Mutating an antibody Fv against a COQ10 START domain protein

The target is the coenzyme Q-binding protein COQ10 START domain-containing protein from Chloroflexota.

Target sequence: MKTVEVTVDIKAPLDVVLREISEYTHPPILHKSVIKSVQVLEDKDNVSIALWRLKVLGFTRTAKQKQTVMPPDKMTNETIGGFARGTLESTFLYETDGGTKIVDRIEIRVPRWGKLLEIPVAWYTKRLTMGILLDHKRDLESRYS

Starting Fv, numbered sequentially along each chain: VH: EVQLVESGGGLVQPGGSLRLSCAASGFTFSDAYMHWVRQAPGKGLEWVGLILMSGTLLIYDPKFQDRATISADNSKNTAYLQMNSLRAEDTAVYYCARIDGYDFGYWGQGTLVTVSS VL: DIQMTQSPSSLSASVGDRVTITCRASRDSISGPNWYQQKPGKAPKVLIYYTNQIHEGVPSRFSGSGSGTDYTLTISSLQPEDFATYYCLQIHNSRRTFGQGTKVEIK

Computed backbone of the complex, before any changes:
Amino acid sequence: MKTVEVTVDIKAPLDVVLREISEYTHPPILHKSVIKSVQVLEDKDNVSIALWRLKVLGFTRTAKQKQTVMPPDKMTNETIGGFARGTLESTFLYETDGGTKIVDRIEIRVPRWGKLLEIPVAWYTKRLTMGILLDHKRDLESRYS
Amino acid sequence: EVQLVESGGGLVQPGGSLRLSCAASGFTFSDAYMHWVRQAPGKGLEWVGLILMSGTLLIYDPKFQDRATISADNSKNTAYLQMNSLRAEDTAVYYCARIDGYDFGYWGQGTLVTVSS
Amino acid sequence: DIQMTQSPSSLSASVGDRVTITCRASRDSISGPNWYQQKPGKAPKVLIYYTNQIHEGVPSRFSGSGSGTDYTLTISSLQPEDFATYYCLQIHNSRRTFGQGTKVEIK
Repeated sequence: MKTVEVTVDIKAPLDVVLREISEYTHPPILHKSVIKSVQVLEDKDNVSIALWRLKVLGFTRTAKQKQTVMPPDKMTNETIGGFARGTLESTFLYETDGGTKIVDRIEIRVPRWGKLLEIPVAWYTKRLTMGILLDHKRDLESRYS
Repeated sequence: EVQLVESGGGLVQPGGSLRLSCAASGFTFSDAYMHWVRQAPGKGLEWVGLILMSGTLLIYDPKFQDRATISADNSKNTAYLQMNSLRAEDTAVYYCARIDGYDFGYWGQGTLVTVSS
Repeated sequence: DIQMTQSPSSLSASVGDRVTITCRASRDSISGPNWYQQKPGKAPKVLIYYTNQIHEGVPSRFSGSGSGTDYTLTISSLQPEDFATYYCLQIHNSRRTFGQGTKVEIK
């Protein structure tokens, strides 16, 4: 298991940031290079389950994720099936003087046969996550600044 | 200018089906989310679902999921709502609405569906 | 699922009155609601996003506030064009939930 951490500052209120990063309606537009589609299977209370079709290293992969939103300042995404099963993403939001700081921690699981690839996978995951968060930053700051 | 025009409403018998259209203009259709919202006479607004016109995101309110189908035809800049197994309580004005940075920024004029013998 | 309860269901007011409409979520929501105005025979119009963000072109007499489960739309000095029905809307993950509406009538 390998943990990756990404930090981004966004000039928007914390509750707006939490809503936008947990919302399913923006990712296919904001992240076209990575996210091909999303299908929400279940959504009750603050817990949802969705199928994500992702572009990973030029290939399309499917992952089933359980998202739990814990207002006001936290959410998790657990991959419960498909590609990267067992991966846990924990997203923490902190209020700052100019907006919101996001700390995104990803605990990566690889199959036993892929253990030699943990470092390259961790590096790719970090770059991918940063790209996704920067897309949210650009979108939110264009609307809130 | 953004315009949304609903059509396809009218009188339908109970148990019947019908297909509503939402013709869109004045924006890039493939990057748009389109919502369907209804309002029974003298009642409040009720969200039916949404579609991302350029992708495969489809979300329904669970109340409608087994008998409503939302679709899009990007070549015609048009979104559709198909309703099946219609009942008297489905009598409503049906609106389509588009996101304007947030949700429900632009609305069509609505189309009336009446379910009656 | 989140239920949104508006109160009052209707109210009568005079021009110049301060009007307050509340919207209560059945549990803590991710963020605050949007507010819409609808006149008879017309489609709704957006007033406010995210609790208190006034939409462009909306008169400054409209304001929103609240946190947690309780949110308020306030009209500081009611004008003749403000007689309408008002709806809150909560957005949560993949769900959109309208309140049942508050009708503001002339006294």

All structures and binding outcomes here come from computation, not from experiment.

Round 1 combines VL R27W, Y50F and S94T, and predicted affinity falls sharply. In the starting design, VL Arg27 forms a salt bridge with target Asp45, VL Tyr50 hydrogen-bonds to target Glu20, and VL Ser94 hydrogen-bonds to target Asp43. The variant cannot be placed reliably on the target. Tryptophan lacks the charge and phenylalanine the hydroxyl, so lost bonds to acidic residues are a plausible cause.

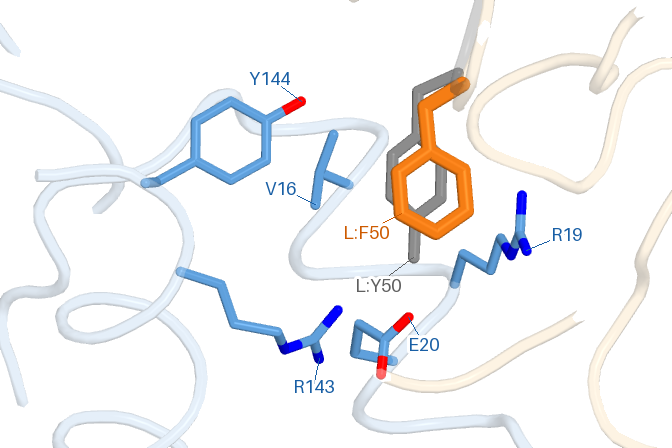
VL Y50F, laid onto the earlier design's pose near target Arg19, Glu20 and Tyr144, with the old side chain gray, the new one orange and target residues blue. Throughout, dashed lines are the polar contacts of just the one model drawn; the text follows the consensus of the predictions, so the two can differ.

Round 2 tries VL Q53I, I91E and S94R, and the Fv is predicted to bind far worse than the starting design. VL Gln53 originally rests on target Tyr144, and VL Ile91 on target Arg19. No dependable pose emerges. Glutamate at 91 might be repelled by target Glu20 and Glu23, and arginine may be too large for the place of VL Ser94.

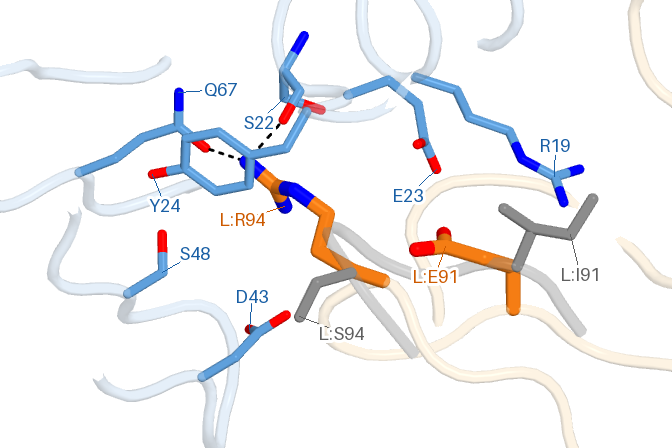
VL S94R and I91E with target Arg19, Glu23, Tyr24 and Asp43.

In round 3, VH Y33S and S54L with VL Q53W give a lower predicted affinity and an uncertain binding mode. VH Tyr33 packs against target Thr25 and Ile29 and hydrogen-bonds to the Thr25 backbone, while VH Ser54 has no consistent contact. Serine is probably too short to replace the tyrosine, though the other mutations may share the blame.

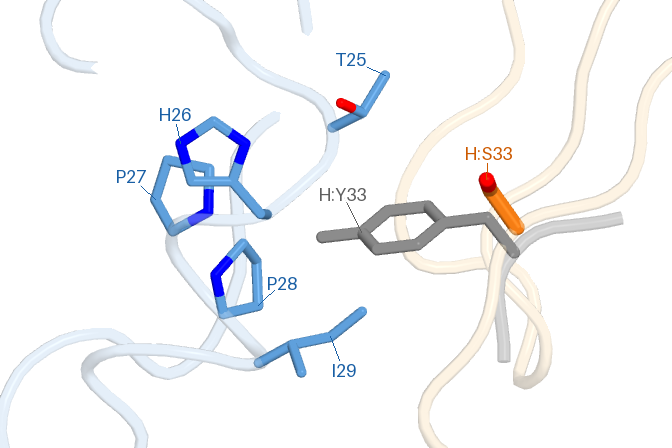
VH Y33S beside target Thr25, Pro28 and Ile29.

Round 4 introduces VH D103K with VL N93K and S94K, and the modelled interaction gets much weaker. VH Asp103 makes no regular target contact, VL Asn93 lies against target Tyr24, and VL Ser94 fits against target Val40 and Asp43. The variant has no trustworthy pose. Adding positive charge near acidic residues is apparently not enough, and a long side chain at 94 is again a suspect.

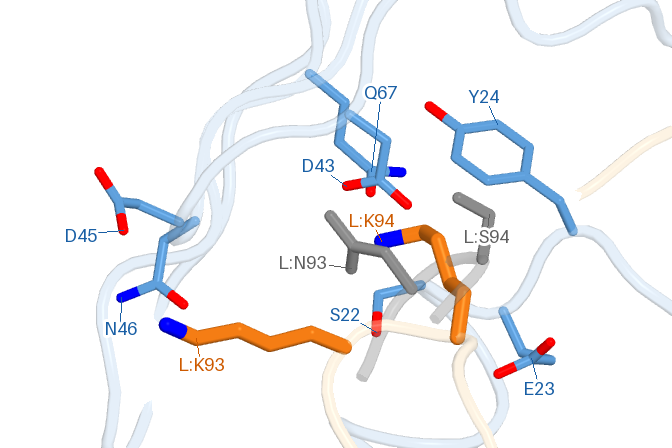
VL N93K and S94K with target Glu23, Tyr24, Asp43 and Asp45.

With VH T56A and G101R plus VL N93R in round 5, predicted affinity rises sharply. Where asparagine touched only target Tyr24, VL Arg93 packs against target Ser22, Glu23 and Asn46, forms a salt bridge with Asp43, and hydrogen-bonds to Ser48 and Gln67. Its long side chain and guanidinium group suit this polar, acidic site.

VH Ala56 keeps threonine's contact with target Ser37, adds Pro28, and makes a backbone-to-backbone hydrogen bond with Val38, perhaps because a smaller residue lets the loop approach the strand. VH Arg101, like the glycine before it, only grazes target Arg143. The individual contributions are not separated, and all three mutations are carried forward.

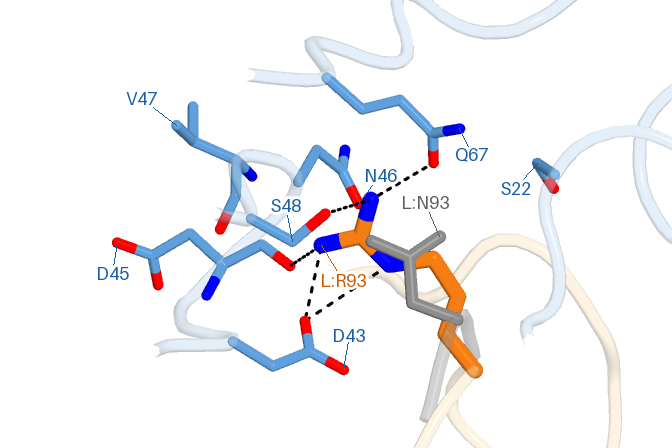
VL N93R among target Ser22, Asp43, Asn46, Ser48 and Gln67.

Round 6 makes the single mutation VL R96S, and predicted affinity is far lower than for the best design so far. Arg96 only brushes target Thr25 in that design, although it paired with target Glu23 at the start. Serine makes no lasting contact, and nearby VL Ser94 loses its hold on target Val40 and its hydrogen bonds to Asp43. Arg96 may therefore support the position of CDR-L3, or supply useful charge.

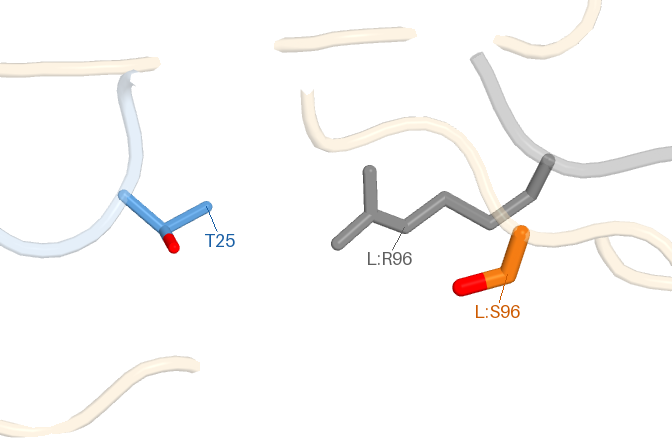
VL R96S near target Thr25.

Round 7 brings together VH D31H, VH A56Y and VL I30P, and the modelled interaction becomes far weaker, with no reliable pose. The mutations remove the salt bridge from VH Asp31 to target Lys32, put a large ring where VH Ala56 meets the target strand, and replace VL Ile30, which packs against target Leu18, Arg19 and Val69. Any of these could be costly.

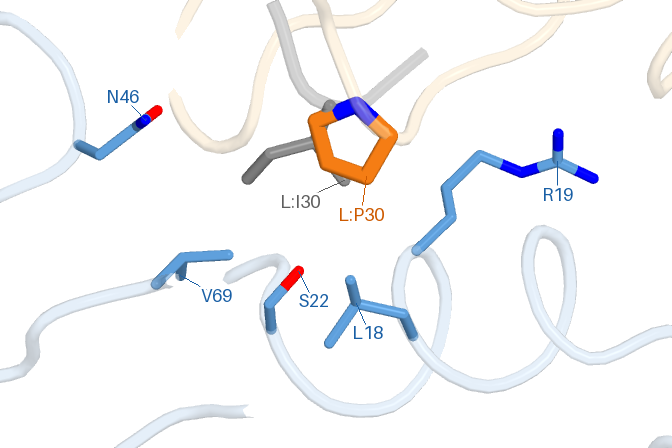
VL I30P facing target Leu18, Arg19 and Val69.

After VH R101K in round 8, the Fv is predicted to bind worse. Arginine hardly touches the target, whereas lysine forms salt bridges with target Glu20 and Glu23 and comes close to the positively charged Arg143. Repulsion or the cost of burying charge may outweigh the new bridges, but the contacts alone do not settle this.

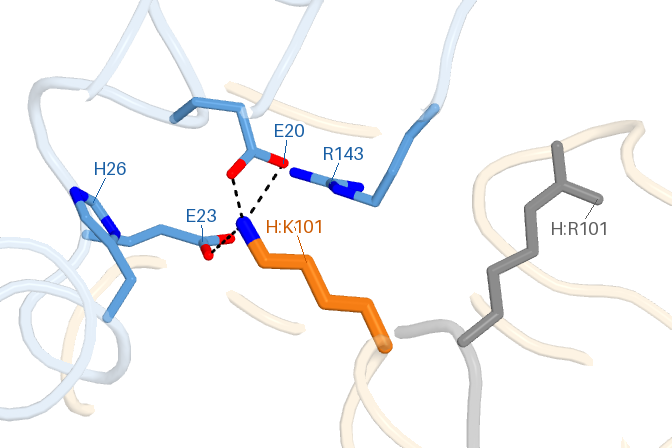
VH R101K with target Glu20, Glu23 and Arg143.

Round 9 tests VH R101S with VL S31T and R96Y, and predicted affinity falls steeply. VH Ser101 skims target His26 and Arg143, VL Thr31 adds target Asp15 to serine's contact with Arg19, and VL Tyr96 skims target Thr25 as arginine did. These small shifts explain little. Both arginines, however, have already proved costly to replace on their own, so their loss is the likely cause.

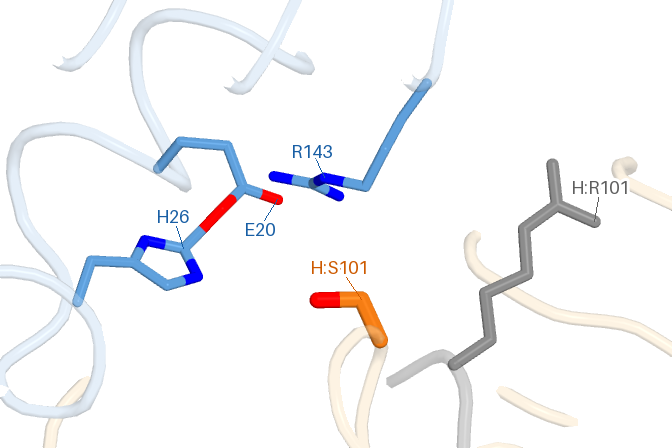
VH R101S with target Glu20, His26 and Arg143.

Round 10 tries VL S94T alone, and predicted affinity is essentially unchanged. Threonine keeps serine's hydrogen bonds to target Asp43 and its packing against Val40, and also touches Tyr24. Serine is retained. Although the background differs, this tolerance suggests that R27W or Y50F did the damage in round 1.

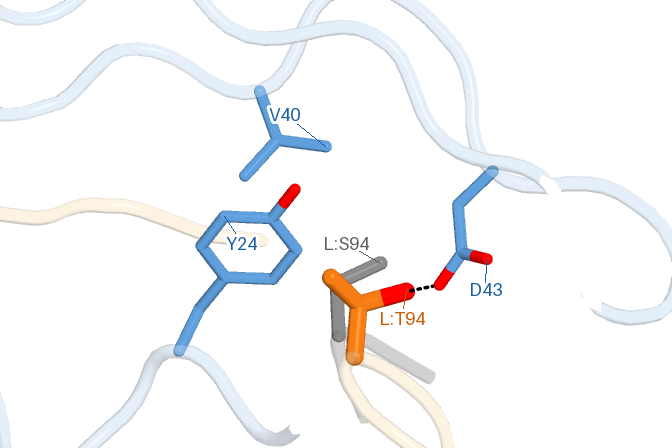
VL S94T beside target Tyr24, Val40 and Asp43.

Round 11 makes VL H92L, and predicted affinity rises. Histidine hydrogen-bonded to the backbone of target Asp45, while leucine barely reaches Asp43. Elsewhere, VH Leu50 gains packing against target Thr25, VL Ser31 against Asp15 and VL Tyr50 against Val16, although VL Arg93 loses its bonds to target Ser48 and Gln67. The benefit may come from a small resettling of the whole interface. Leu92 joins the best design so far.

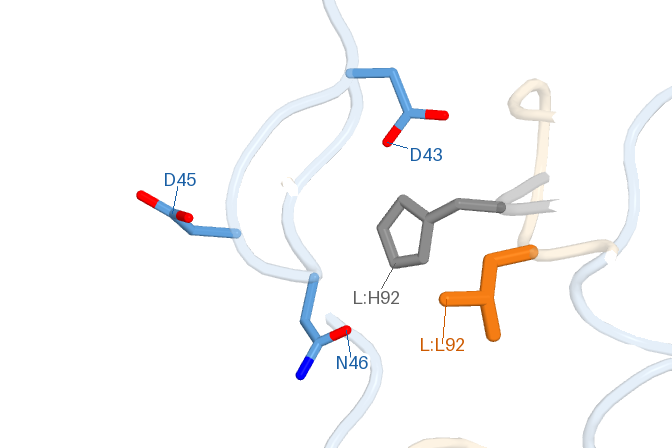
VL H92L near target Asp43, Asp45 and Asn46.

In round 12, VH L57R with VL S31L and I91L leaves the Fv predicted to bind much worse, without a well-defined pose. VH Leu57 packs against target Thr25 and Val38, a largely nonpolar spot that probably suits arginine poorly. VL Ser31 and Ile91 both touch target Arg19, and leucine at 31 may crowd that helix.

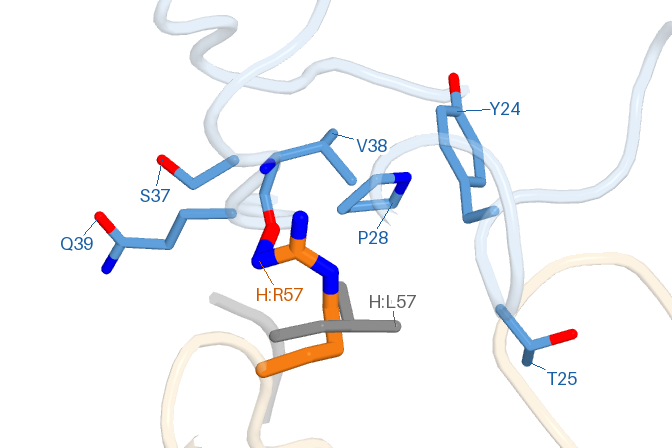
VH L57R with target Thr25, Ser37 and Val38.

Round 13 combines VL Q53K, I54L and I91R, and the modelled interaction gets stronger. VL Lys53 still packs against target Tyr144 but loses glutamine's hydrogen bond to it, and VL position 54 stays out of contact. VL Arg91 trades isoleucine's packing on target Arg19 for salt bridges with Glu20 and Glu23, despite the like charges of target Arg19 and Arg143 nearby. VL Ser31 and Gln90 also gain hydrogen bonds to target Asp15 and Arg19, respectively. Arg91 is the likeliest contributor, though it is not tested alone. All three mutations are kept.

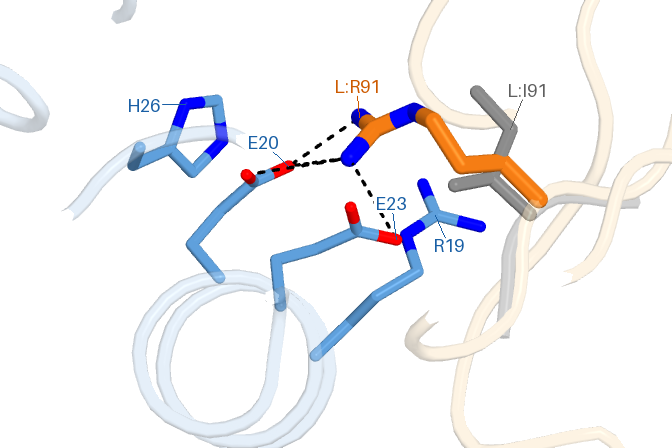
VL I91R with target Arg19, Glu20 and Glu23.

Round 14 applies VH L57I with VL I30L and S31I, and predicted affinity drops far below that of the best design so far. No credible pose is found. Isoleucine cannot make the side-chain hydrogen bond from VL Ser31 to target Asp15. The other mutations shift the branching of side chains that pack against target Val38 (VH 57) and Leu18 and Val69 (VL 30), so shape may matter too.

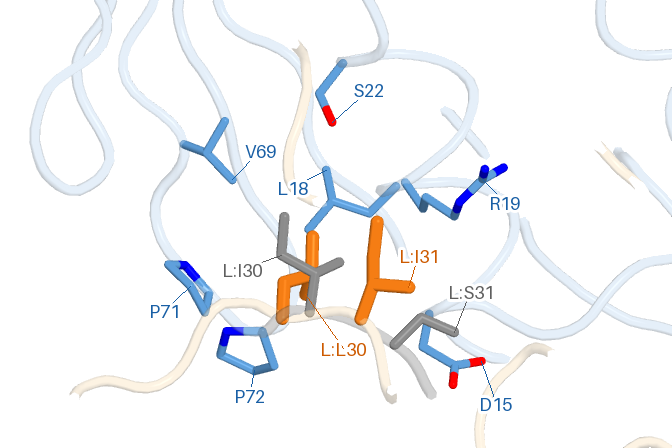
VL I30L and S31I with target Asp15, Leu18, Arg19 and Val69.

The best design overall comes from round 13 and carries VH T56A and G101R with VL Q53K, I54L, I91R, H92L and N93R. Its modelled interface is confident, and its predicted affinity is far higher than at the start.

Final Fv: VH: EVQLVESGGGLVQPGGSLRLSCAASGFTFSDAYMHWVRQAPGKGLEWVGLILMSGALLIYDPKFQDRATISADNSKNTAYLQMNSLRAEDTAVYYCARIDRYDFGYWGQGTLVTVSS VL: DIQMTQSPSSLSASVGDRVTITCRASRDSISGPNWYQQKPGKAPKVLIYYTNKLHEGVPSRFSGSGSGTDYTLTISSLQPEDFATYYCLQRLRSRRTFGQGTKVEIK

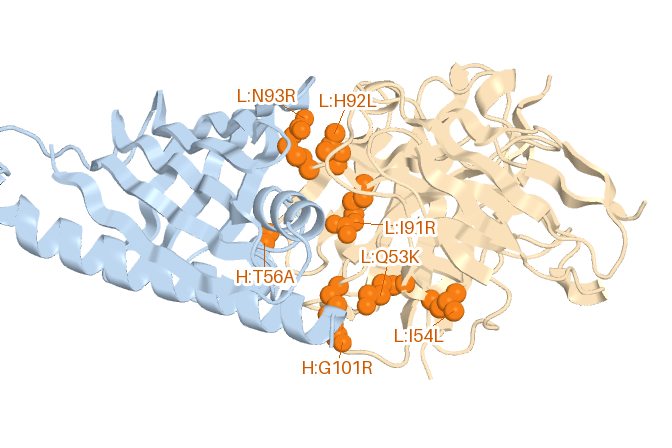
The final complex, with the target pale blue, the Fv pale orange and the side chains that differ from the start as orange spheres.

Against this target, the predictions favor well-placed arginines facing its acidic residues: VL Arg91 at Glu20 and Glu23, VL Arg96 at Glu23, and VL Arg93 at Asp43. They also favor arginine at VH 101 and leucine at VL 92, despite little direct contact. VL 94 suits serine or threonine, and VH 56 appears to suit a small residue beside the target strand.

The best models also keep the packing of VH Tyr33, VH Leu57 and VL Ile30, along with the polar contacts of VH Asp31 and VL Arg27, Ser31 and Tyr50. Evidence for these comes only from combined mutations, as does the case against long side chains at VL 94 and bulky nonpolar ones at VL 31. The clearest changes to avoid are serine at VL 96 and lysine at VH 101, each of which lowers predicted affinity on its own.